Sequence variants of an antibody Fv against a bacterial ABM domain-containing protein

Target sequence (unprefixed residues): MVGFEILVKIEPEKRAEFLQAFEMFKQIDRQNDSRIDLELFEEVQGPNTFLWMEHWDNGESLSSYYSNNKFISMMGAIEVLGQLIHKRSFKISKENEHA

Starting Fv (heavy chain H: and light chain L:, each numbered sequentially): VH: EVKLEESGGGLVQPGGSMKLSCAASGFDFSDTYMDWVRQSPEKGLEWVAEIESKSYGYAIHYAESVKGRFTVSRDDSKSSVYLQMNSLRAEDTGIYYCSGGSSQYWGQGTLVTVSA VL: QVVLTQSPGIMSASPGEKVTITCSASSSVLDMYWFQQKPGTSPKLWIYSYGFLASGVPARFRGSGSGTSYSLTISRMEAEDAATYYCQQDGEDSRTFGGGTKLEIK

Backbone model:
């Protein structure tokens, strides 16, 4: 299982616009069977700081998703409405190696 | 203004030890994974190690070439990351950078020379 | 561990030429980054997640690719684009860089 996290800080005056854009993105982008989940969290002690996290069942599908026009458009919206603080792809943490 | 500042480099003999430090400011250090990257004329850029934020349990990963010899650590209260290097070899010679913010921020580097 | 092979190792281009630098992976990668480095400076993030330009990067740059085959393209070479470019993959529990491509202005 693979995924990504994107941490963004949204300008306070742009909060409503961001939430609306993200909700529209979620509705339009419901067509991929390889996506396991999509969550948007807001930090309790950091208002207008949001964590966008997705889990996918394979890396090939996630790699194709990064080139998808809907994903690209949402990243572009983040650049207009706020600031990208952190983006990374990850595998689910492995405490034990395959023997 | 984001700053990463490496320190602790210098000349060391093969088999010796050295500890590098990286002090960070101007971004939310505690929410960001940090990594060490080294550079030499022979190998170019080479990733060395990473340490995750608290949210990911401070998980650590090493390049195969340094496993068992190098230890990465962080102190969130000091916004600092460290690299303890033991059993140093000539091939460990290079400029060591710390990097953060998904590779958006880089320090100036600190030179490590391993020579008899 | 994934090995990245950049091609060419060194190239020259005249102002206005299209430039393409390639990065081939020994196995599929999860994410691909590109860095620009000029002599005496630290690397700069140039392209992240295949095709997203880092802040301040001119629109003449493009990243593309998937699976094991990736490229960085400059639509029209400019003198300031002369630098060494590195690809970096982000994979399972490690990251690797390509060997670099030195791009020179004619």
């Amino acid at each position: 299982m693979v995924g990504f996290e994107i941490l963004v800080k949204i300008e306070p005056e742009k909060r409503a616009e961001f939430l609306q854009a993200f909700e529209m993105f979620k509705q339009i982008d419901r067509q991929n069977d390889s996506r396991i989940d999509l969550e948007l969290f807001e930090e309790v002690q950091g208002p207008n700081t949001f964590l966008w996290m997705e889990h996918w069942d394979n890396g090939e599908s996630l790699s194709s998703y990064y080139s998808n026009n809907k994903f690209i458009s949402m990243m572009g919206a983040i650049e207009v409405l706020g600031q990208l603080i952190h983006k990374r792809s990850f595998k689910i943490s492995k405490e034990n190696e395959h023997a | 203004e984001v700053k990463l500042e490496e320190s602790g480099g210098g000349l060391v003999q093969p088999g010796g030890s050295m500890k590098l430090s990286c002090a960070a400011s101007g971004f939310d250090f505690s929410d960001t994974y940090m990594d060490w990257v080294r550079q030499s004329p022979e190998k170019g850029l080479e990733w060395v190690a990473e340490i995750e934020s608290k949210s990911y349990g401070y998980a650590i990963h090493y390049a195969e070439s340094v496993k068992g010899r190098f230890t990465v650590s962080r102190d969130d209260s000091k916004s600092s990351v460290y690299l303890q290097m033991n059993s140093l070899r000539a091939e460990d010679t290079g400029i060591y950078y710390c990097s953060g913010g998904s590779s958006q921020y880089w320090g100036q580097g600190t030179l490590v020379t391993v020579s008899a | 561990q994934v090995v990245l092979t950049q091609s060419p190792g060194i190239m020259s281009a005249s102002p206005g030429e299209k430039v393409t630098i390639t990065c081939s992976a020994s196995s599929s990668v999860l994410d691909m980054y590109w860095f620009q480095q000029k002599p005496g400076t630290s690397p700069k993030l140039w392209i992240y997640s295949y095709g997203f330009l880092a802040s301040g990067v001119p629109a003449r740059f493009r990243g593309s690719g998937s699976g094991t085959s990736y490229s960085l393209t400059i639509s029209r070479m400019e003198a300031e684009d002369a630098a060494t470019y590195y690809c970096q993959q982000d994979g399972e529990d490690s990251r690797t860089f390509g060997g670099g491509t030195k791009l020179e202005i004619k």

All structures were computed, and every statement about binding rests on a prediction of the interface rather than a measurement.

1. L:L30N, in CDR-L1, was expected to be a weaker binder than the starting design, which remained the current lead. The leucine had packed against V2, S89 and F90 on the target's strands. The asparagine variant could not be placed reliably, but a shorter, polar side chain was probably a poor substitute on this largely nonpolar patch.

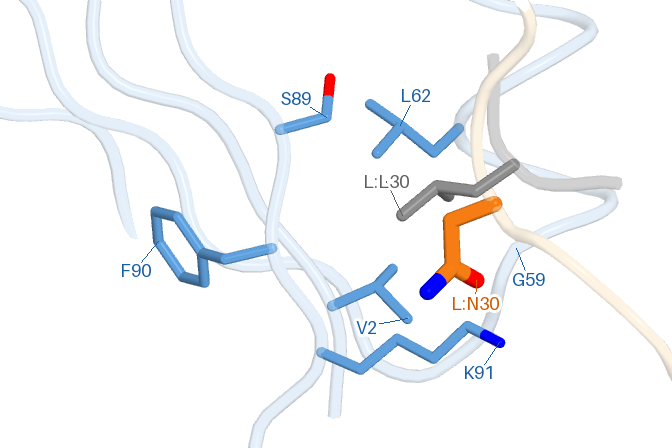
L:L30N near target V2, S89 and F90, with the old side chain in gray, the new one in orange and target residues in blue. Each close-up shows one of several predicted models, with close polar atoms joined by dashes; the description keeps to bonds found in a majority of the models.

2. H:Y56R, in CDR-H2, gave a predicted stronger binder and became the current lead. The tyrosine had packed on target E5 and hydrogen-bonded to it, whereas the arginine formed a salt bridge, suggesting that this acidic strand residue preferred a positive partner. Elsewhere, H:E50 and L:D90 gained salt bridges to R88, and L:Y48 packed on M75.

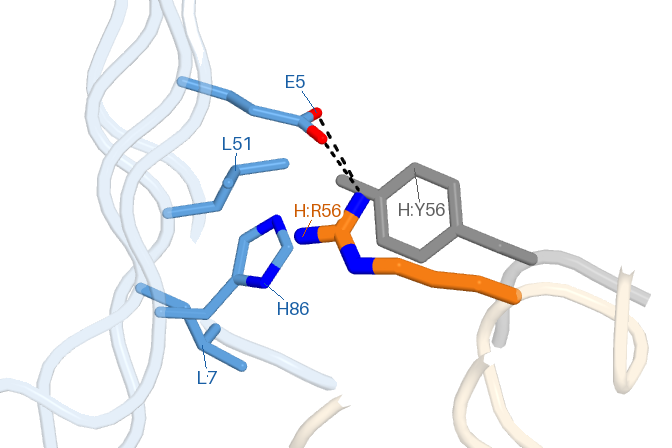
H:Y56R near target E5, L7 and H86, with the old binder laid onto the new pose.

3. Combining H:S102K with L:S55G produced a variant expected to be a much weaker binder than the current lead. H:S102, in CDR-H3, had hydrogen-bonded to the backbone of K87, while L:S55, in CDR-L2, only grazed E79. No dependable pose emerged. A long, positive lysine may have been unwelcome beside K87 and R88, although its effect could not be separated from that of the glycine.

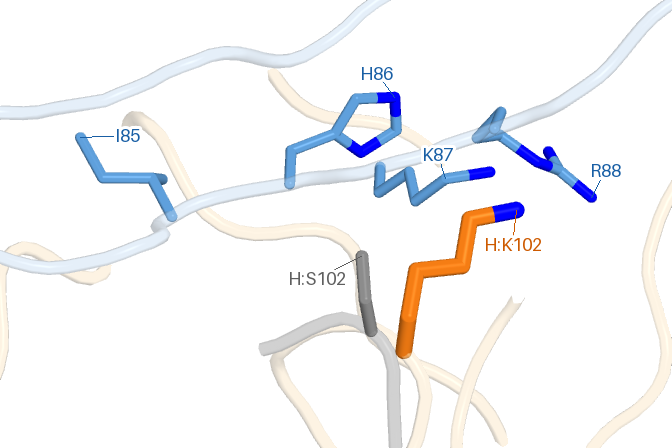
H:S102K near target H86, K87 and R88, with the variant laid onto the earlier design's pose.

4. A much weaker binder was also predicted for L:D31W with L:F52Y. In CDR-L1, L:D31 had formed a salt bridge with K87 and both packed on and hydrogen-bonded to S89. In CDR-L2, L:F52 had rested on M75 and G76. The new complex was too uncertain to interpret, but tryptophan necessarily gave up the charge pair, and tyrosine added a hydroxyl at a nonpolar contact. Either could have contributed.

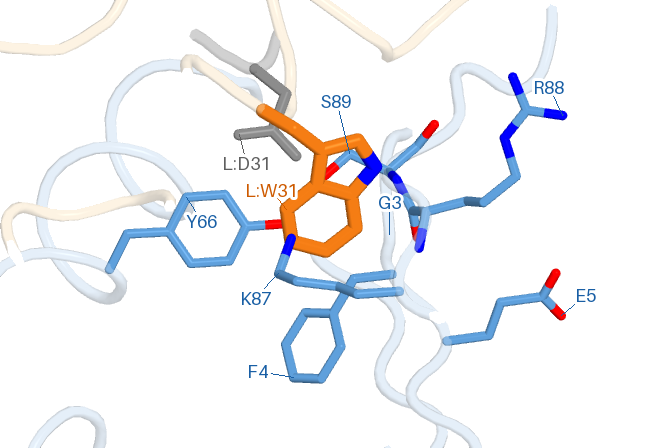
L:D31W near target Y66, K87 and S89, with the variant laid onto the earlier design's pose.

5. The variant carrying L:D31E and L:S55Y was expected to be a weaker binder and was set aside. Glutamate preserved the charge that had paired with K87 but lengthened the side chain, while tyrosine put a large ring where serine had scarcely reached E79. Without a reliable pose, neither change could be singled out as the cause.

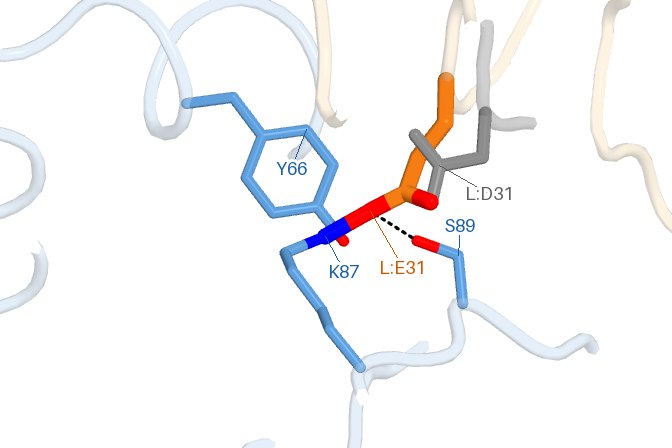
L:D31E near target Y66, K87 and S89.

6. H:Q104N together with L:Y50N likewise yielded a predicted weaker binder. The CDR-H3 glutamine had hydrogen-bonded to the backbone of L84, and the CDR-L2 tyrosine had packed on the helical residues S63 and Y66. The variant's position on the target was unresolved. The shorter amide at H:104 might have fallen short of the strand, but the loss of the ring at L:50 was not tested separately.

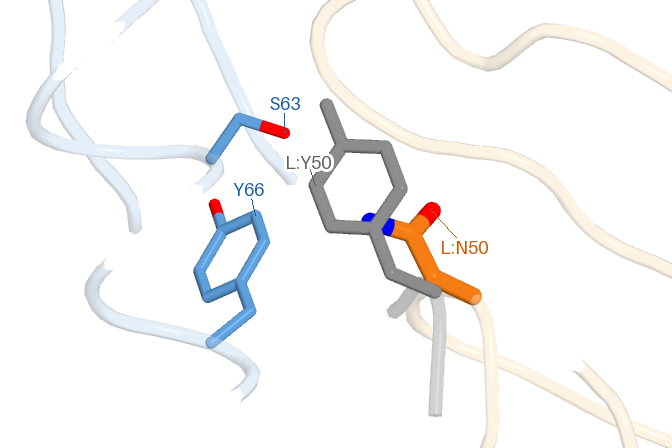
L:Y50N near target S63 and Y66.

7. With L:L30Y and L:S49F, the Fv was expected to be a weaker binder than the current lead. L:L30 had lain against V2, S89, F90 and K91, and L:S49, in CDR-L2, had packed on K87 and hydrogen-bonded to it. No trustworthy arrangement was found. Both rings may have been too large for their sites, and phenylalanine also lacked the serine's hydroxyl.

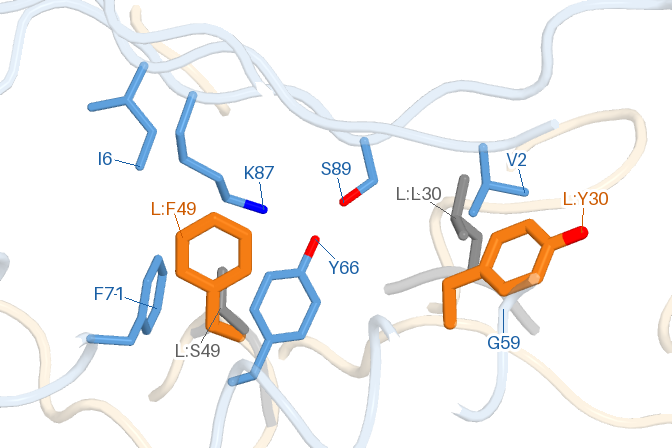
L:L30Y and L:S49F near target V2, Y66, K87 and S89.

8. The adjacent CDR-H3 changes H:G101S and H:S102A gave a predicted weaker binder. The glycine had made only marginal contact with I85, beside the hydrogen bond from H:S102 to the K87 backbone. The variant could not be positioned with confidence. Removing the hydroxyl at H:102 or restricting the flexible glycine position could each have disturbed the loop's fit along the strand.

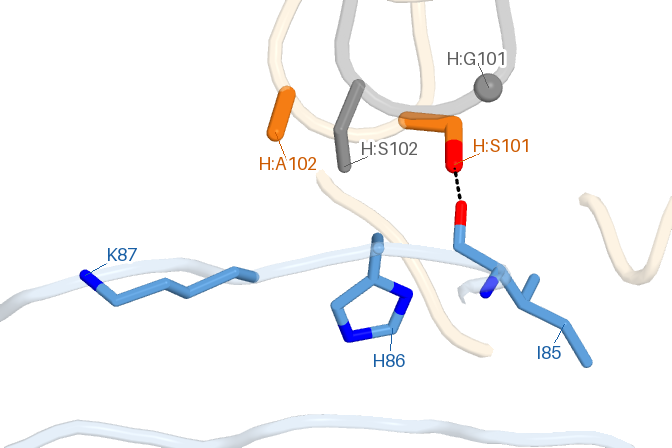
H:G101S and H:S102A near target I85, H86 and K87.

9. H:Y33F with L:Y50N was expected to be a stronger binder, and both changes entered the current lead. In CDR-H1, phenylalanine packed on H86 and R88 as tyrosine had, so the hydroxyl appeared dispensable. L:N50 only brushed S63 and Y66, where the ring had packed, while L:L30 gained contact with G59. These contacts did not readily explain the gain. However, L:Y50N had also been present in variant 6, so its effect evidently had to be judged together with the accompanying change.

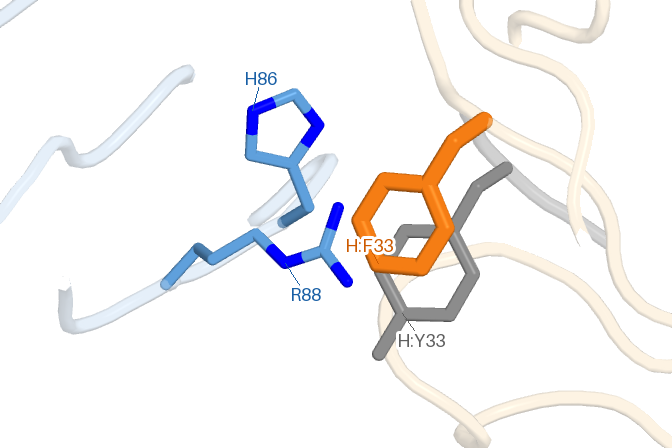
H:Y33F near target H86 and R88.

10. Pairing H:E50M with H:S102T resulted in a predicted weaker binder. Threonine kept the hydrogen bond to the K87 backbone and added a main-chain bond with I85, although the serine's packing on H86 disappeared. Methionine, in CDR-H2, hardly reached R88, with which the glutamate had formed a salt bridge. The L:D90 bridge to R88 and the H:T32 hydrogen bond to H86 were also lost, and H:R56 now lay close to the like-charged R88. Poorer charge compensation around R88 was a plausible cause, though the two changes were not separated.

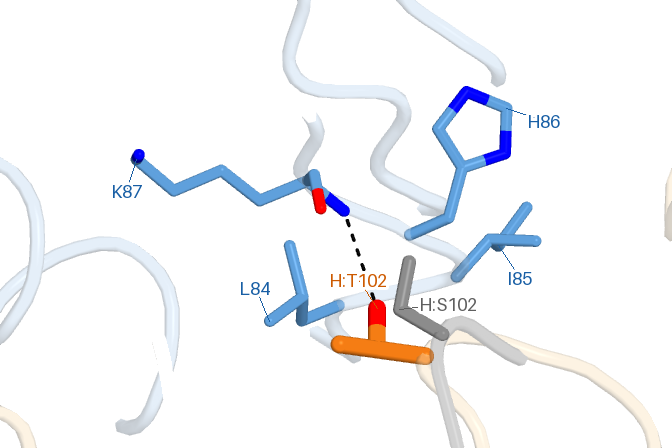
H:S102T near target I85, H86 and K87.

11. H:Q104R plus L:D90H was expected to be a far weaker binder than the current lead. H:Q104 had hydrogen-bonded to the backbone of L84 and I85, and L:D90, in CDR-L3, had formed a salt bridge with R88. No credible pose was obtained. Together the changes removed an acid and added a base opposite a strand bearing K87 and R88, which probably worsened the electrostatic match.

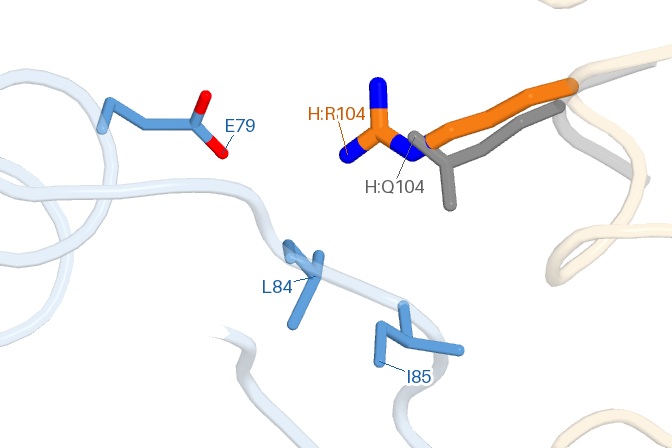
H:Q104R near target E79, L84 and I85.

12. A weaker binder was predicted for L:Y33W with L:N50V. The CDR-L1 tyrosine had hydrogen-bonded to the K87 backbone, whereas tryptophan made little contact with that residue. Valine packed on Y66 more closely than asparagine had, and L:Y70 gained a hydrogen bond to S63. However, H:Y105 lost its hydrogen bond to Q83, and packing of H:D28 on I85 and L:D31 on S89 disappeared. The gains on the helix apparently did not offset the losses along the strand.

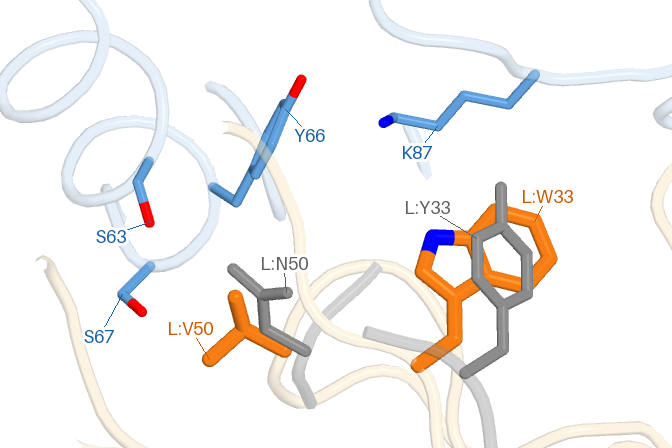
L:Y33W and L:N50V near target S63, Y66 and K87.

13. The L:S28K and L:Y48R variant was also expected to be a weaker binder. In CDR-L1, lysine formed a salt bridge with E60, where serine had merely skimmed K91. The framework tyrosine had packed on M75 and L84, but arginine left M75 and barely reached L84. H:Q104 and L:Y33 also lost hydrogen bonds to the backbone of I85 and K87, respectively. The loss of hydrophobic packing may have outweighed the new charge pair.

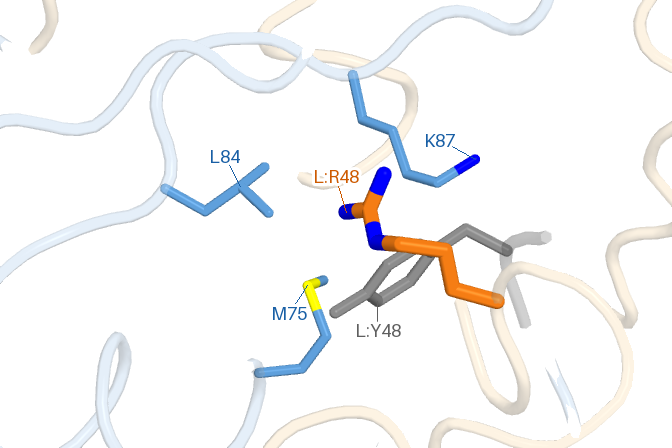
L:Y48R near target M75, L84 and K87.

14. L:D31E combined with L:F52V gave a predicted stronger binder, and both changes were carried forward. Glutamate retained the salt bridge to K87 and the contacts with S89, and additionally packed on Y66. Valine covered F71, I72 and M75 as phenylalanine had, indicating that this patch did not require a ring. H:T32 gained a hydrogen bond to the I85 backbone and H:D31 packed on L7, while H:Q104 and L:Y33 lost their bonds to the backbone of I85 and K87. Neither change was isolated, but the tolerance of glutamate here suggested that L:S55Y, or the earlier background, had been the difficulty in variant 5.

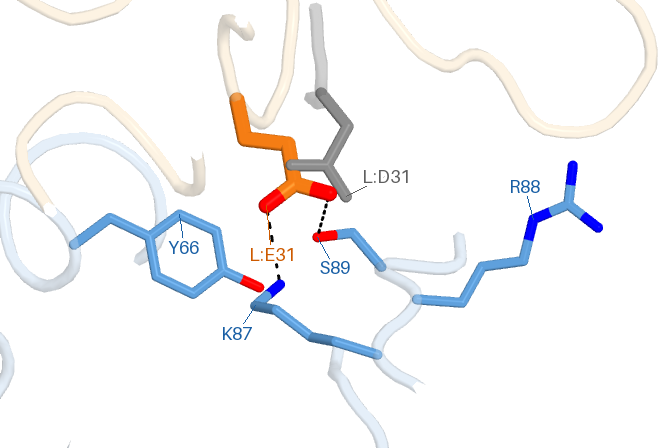
L:D31E near target Y66, K87 and S89.

15. With H:G26A and L:G51A, the Fv was expected to be a stronger binder, and it became the current lead. In CDR-L2, alanine packed on S67, whereas glycine had only skirted Y66 and I72. H:26, in CDR-H1, made no consistent target contact in either form, but the neighboring H:F27 now packed on Q83 and I85 as H:D28 left I85. L:E31 gained a hydrogen bond to the S89 backbone, and L:Y48 lost one to E79. The added methyl groups may have filled space or steadied the loops, and their separate contributions were unknown.

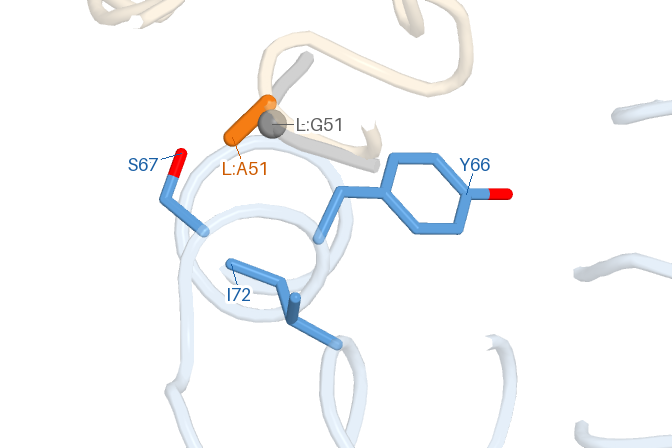
L:G51A near target Y66, S67 and I72.

16. H:T32S with L:Y48W was predicted to be a weaker binder and was not retained. The CDR-H1 threonine had packed on H86 and hydrogen-bonded to it and to the I85 backbone, whereas serine made only slight contact with I85. Tryptophan kept the packing on L84 and K87 but lost M75. H:D28 gained a salt bridge to K9 and returned to I85, while H:F27 left Q83 and I85. The threonine methyl may have helped orient its hydroxyl, although the loss at M75 offered another explanation.

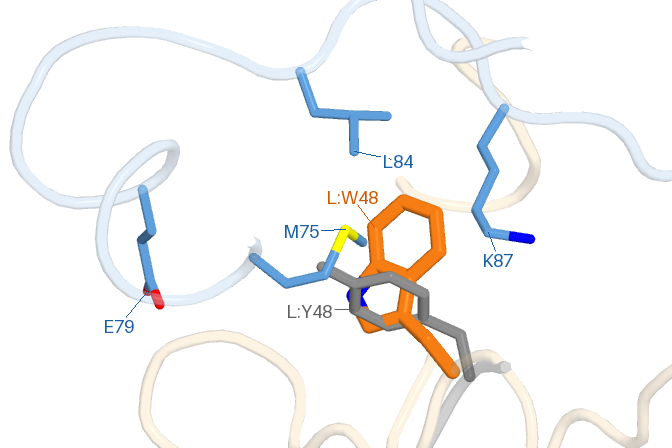
L:Y48W near target M75, L84 and K87.

The best design was variant 15, which had a confidently modelled interface and was expected to be a much stronger binder than the starting Fv. It carried H:G26A, H:Y33F, H:Y56R, L:D31E, L:Y50N, L:G51A and L:F52V.

Final Fv: VH: EVKLEESGGGLVQPGGSMKLSCAASAFDFSDTFMDWVRQSPEKGLEWVAEIESKSRGYAIHYAESVKGRFTVSRDDSKSSVYLQMNSLRAEDTGIYYCSGGSSQYWGQGTLVTVSA VL: QVVLTQSPGIMSASPGEKVTITCSASSSVLEMYWFQQKPGTSPKLWIYSNAVLASGVPARFRGSGSGTSYSLTISRMEAEDAATYYCQQDGEDSRTFGGGTKLEIK

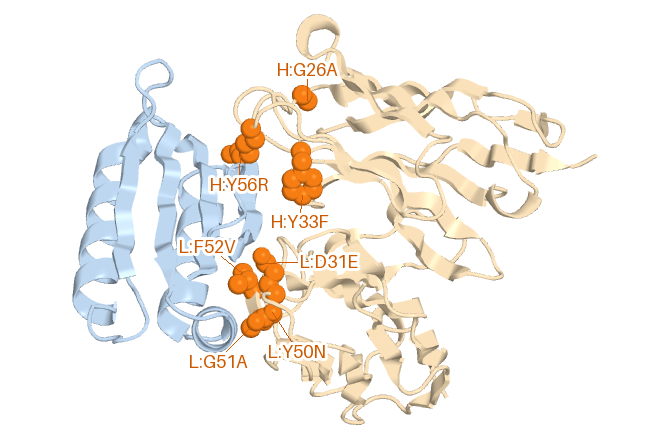
The whole final complex, with the target in pale blue, the binder in pale orange and side chains that differ from the start as orange spheres.

Overall, the predictions favored a binder that followed the target strand from Q83 to K91 and matched the charges around it. This meant acids at H:50, H:52 and L:90 for R88, an acid at L:31 for K87, and arginine at H:56 for E5. Modestly sized polar side chains at H:T32, H:S102, H:Q104 and L:S49 supplied hydrogen bonds to the strand, several to its backbone, while phenylalanines at H:27 and H:33 packed along it.

The predictions also favored leucine at L:30 against V2 and S89, and tyrosine at L:48 across M75 and L84. Compact residues sufficed on the helical surface: asparagine at L:50 for S63 and Y66, alanine at L:51 for S67, and valine at L:52 for F71, I72 and M75. Variants fared worse when they removed acids facing K87 or R88, added positive charge to CDR-H3, placed larger rings near K87, or replaced L:L30 or L:Y48. Because most changes were made in pairs, these preferences were firmest for the two tested alone: arginine over tyrosine at H:56, and leucine over asparagine at L:30.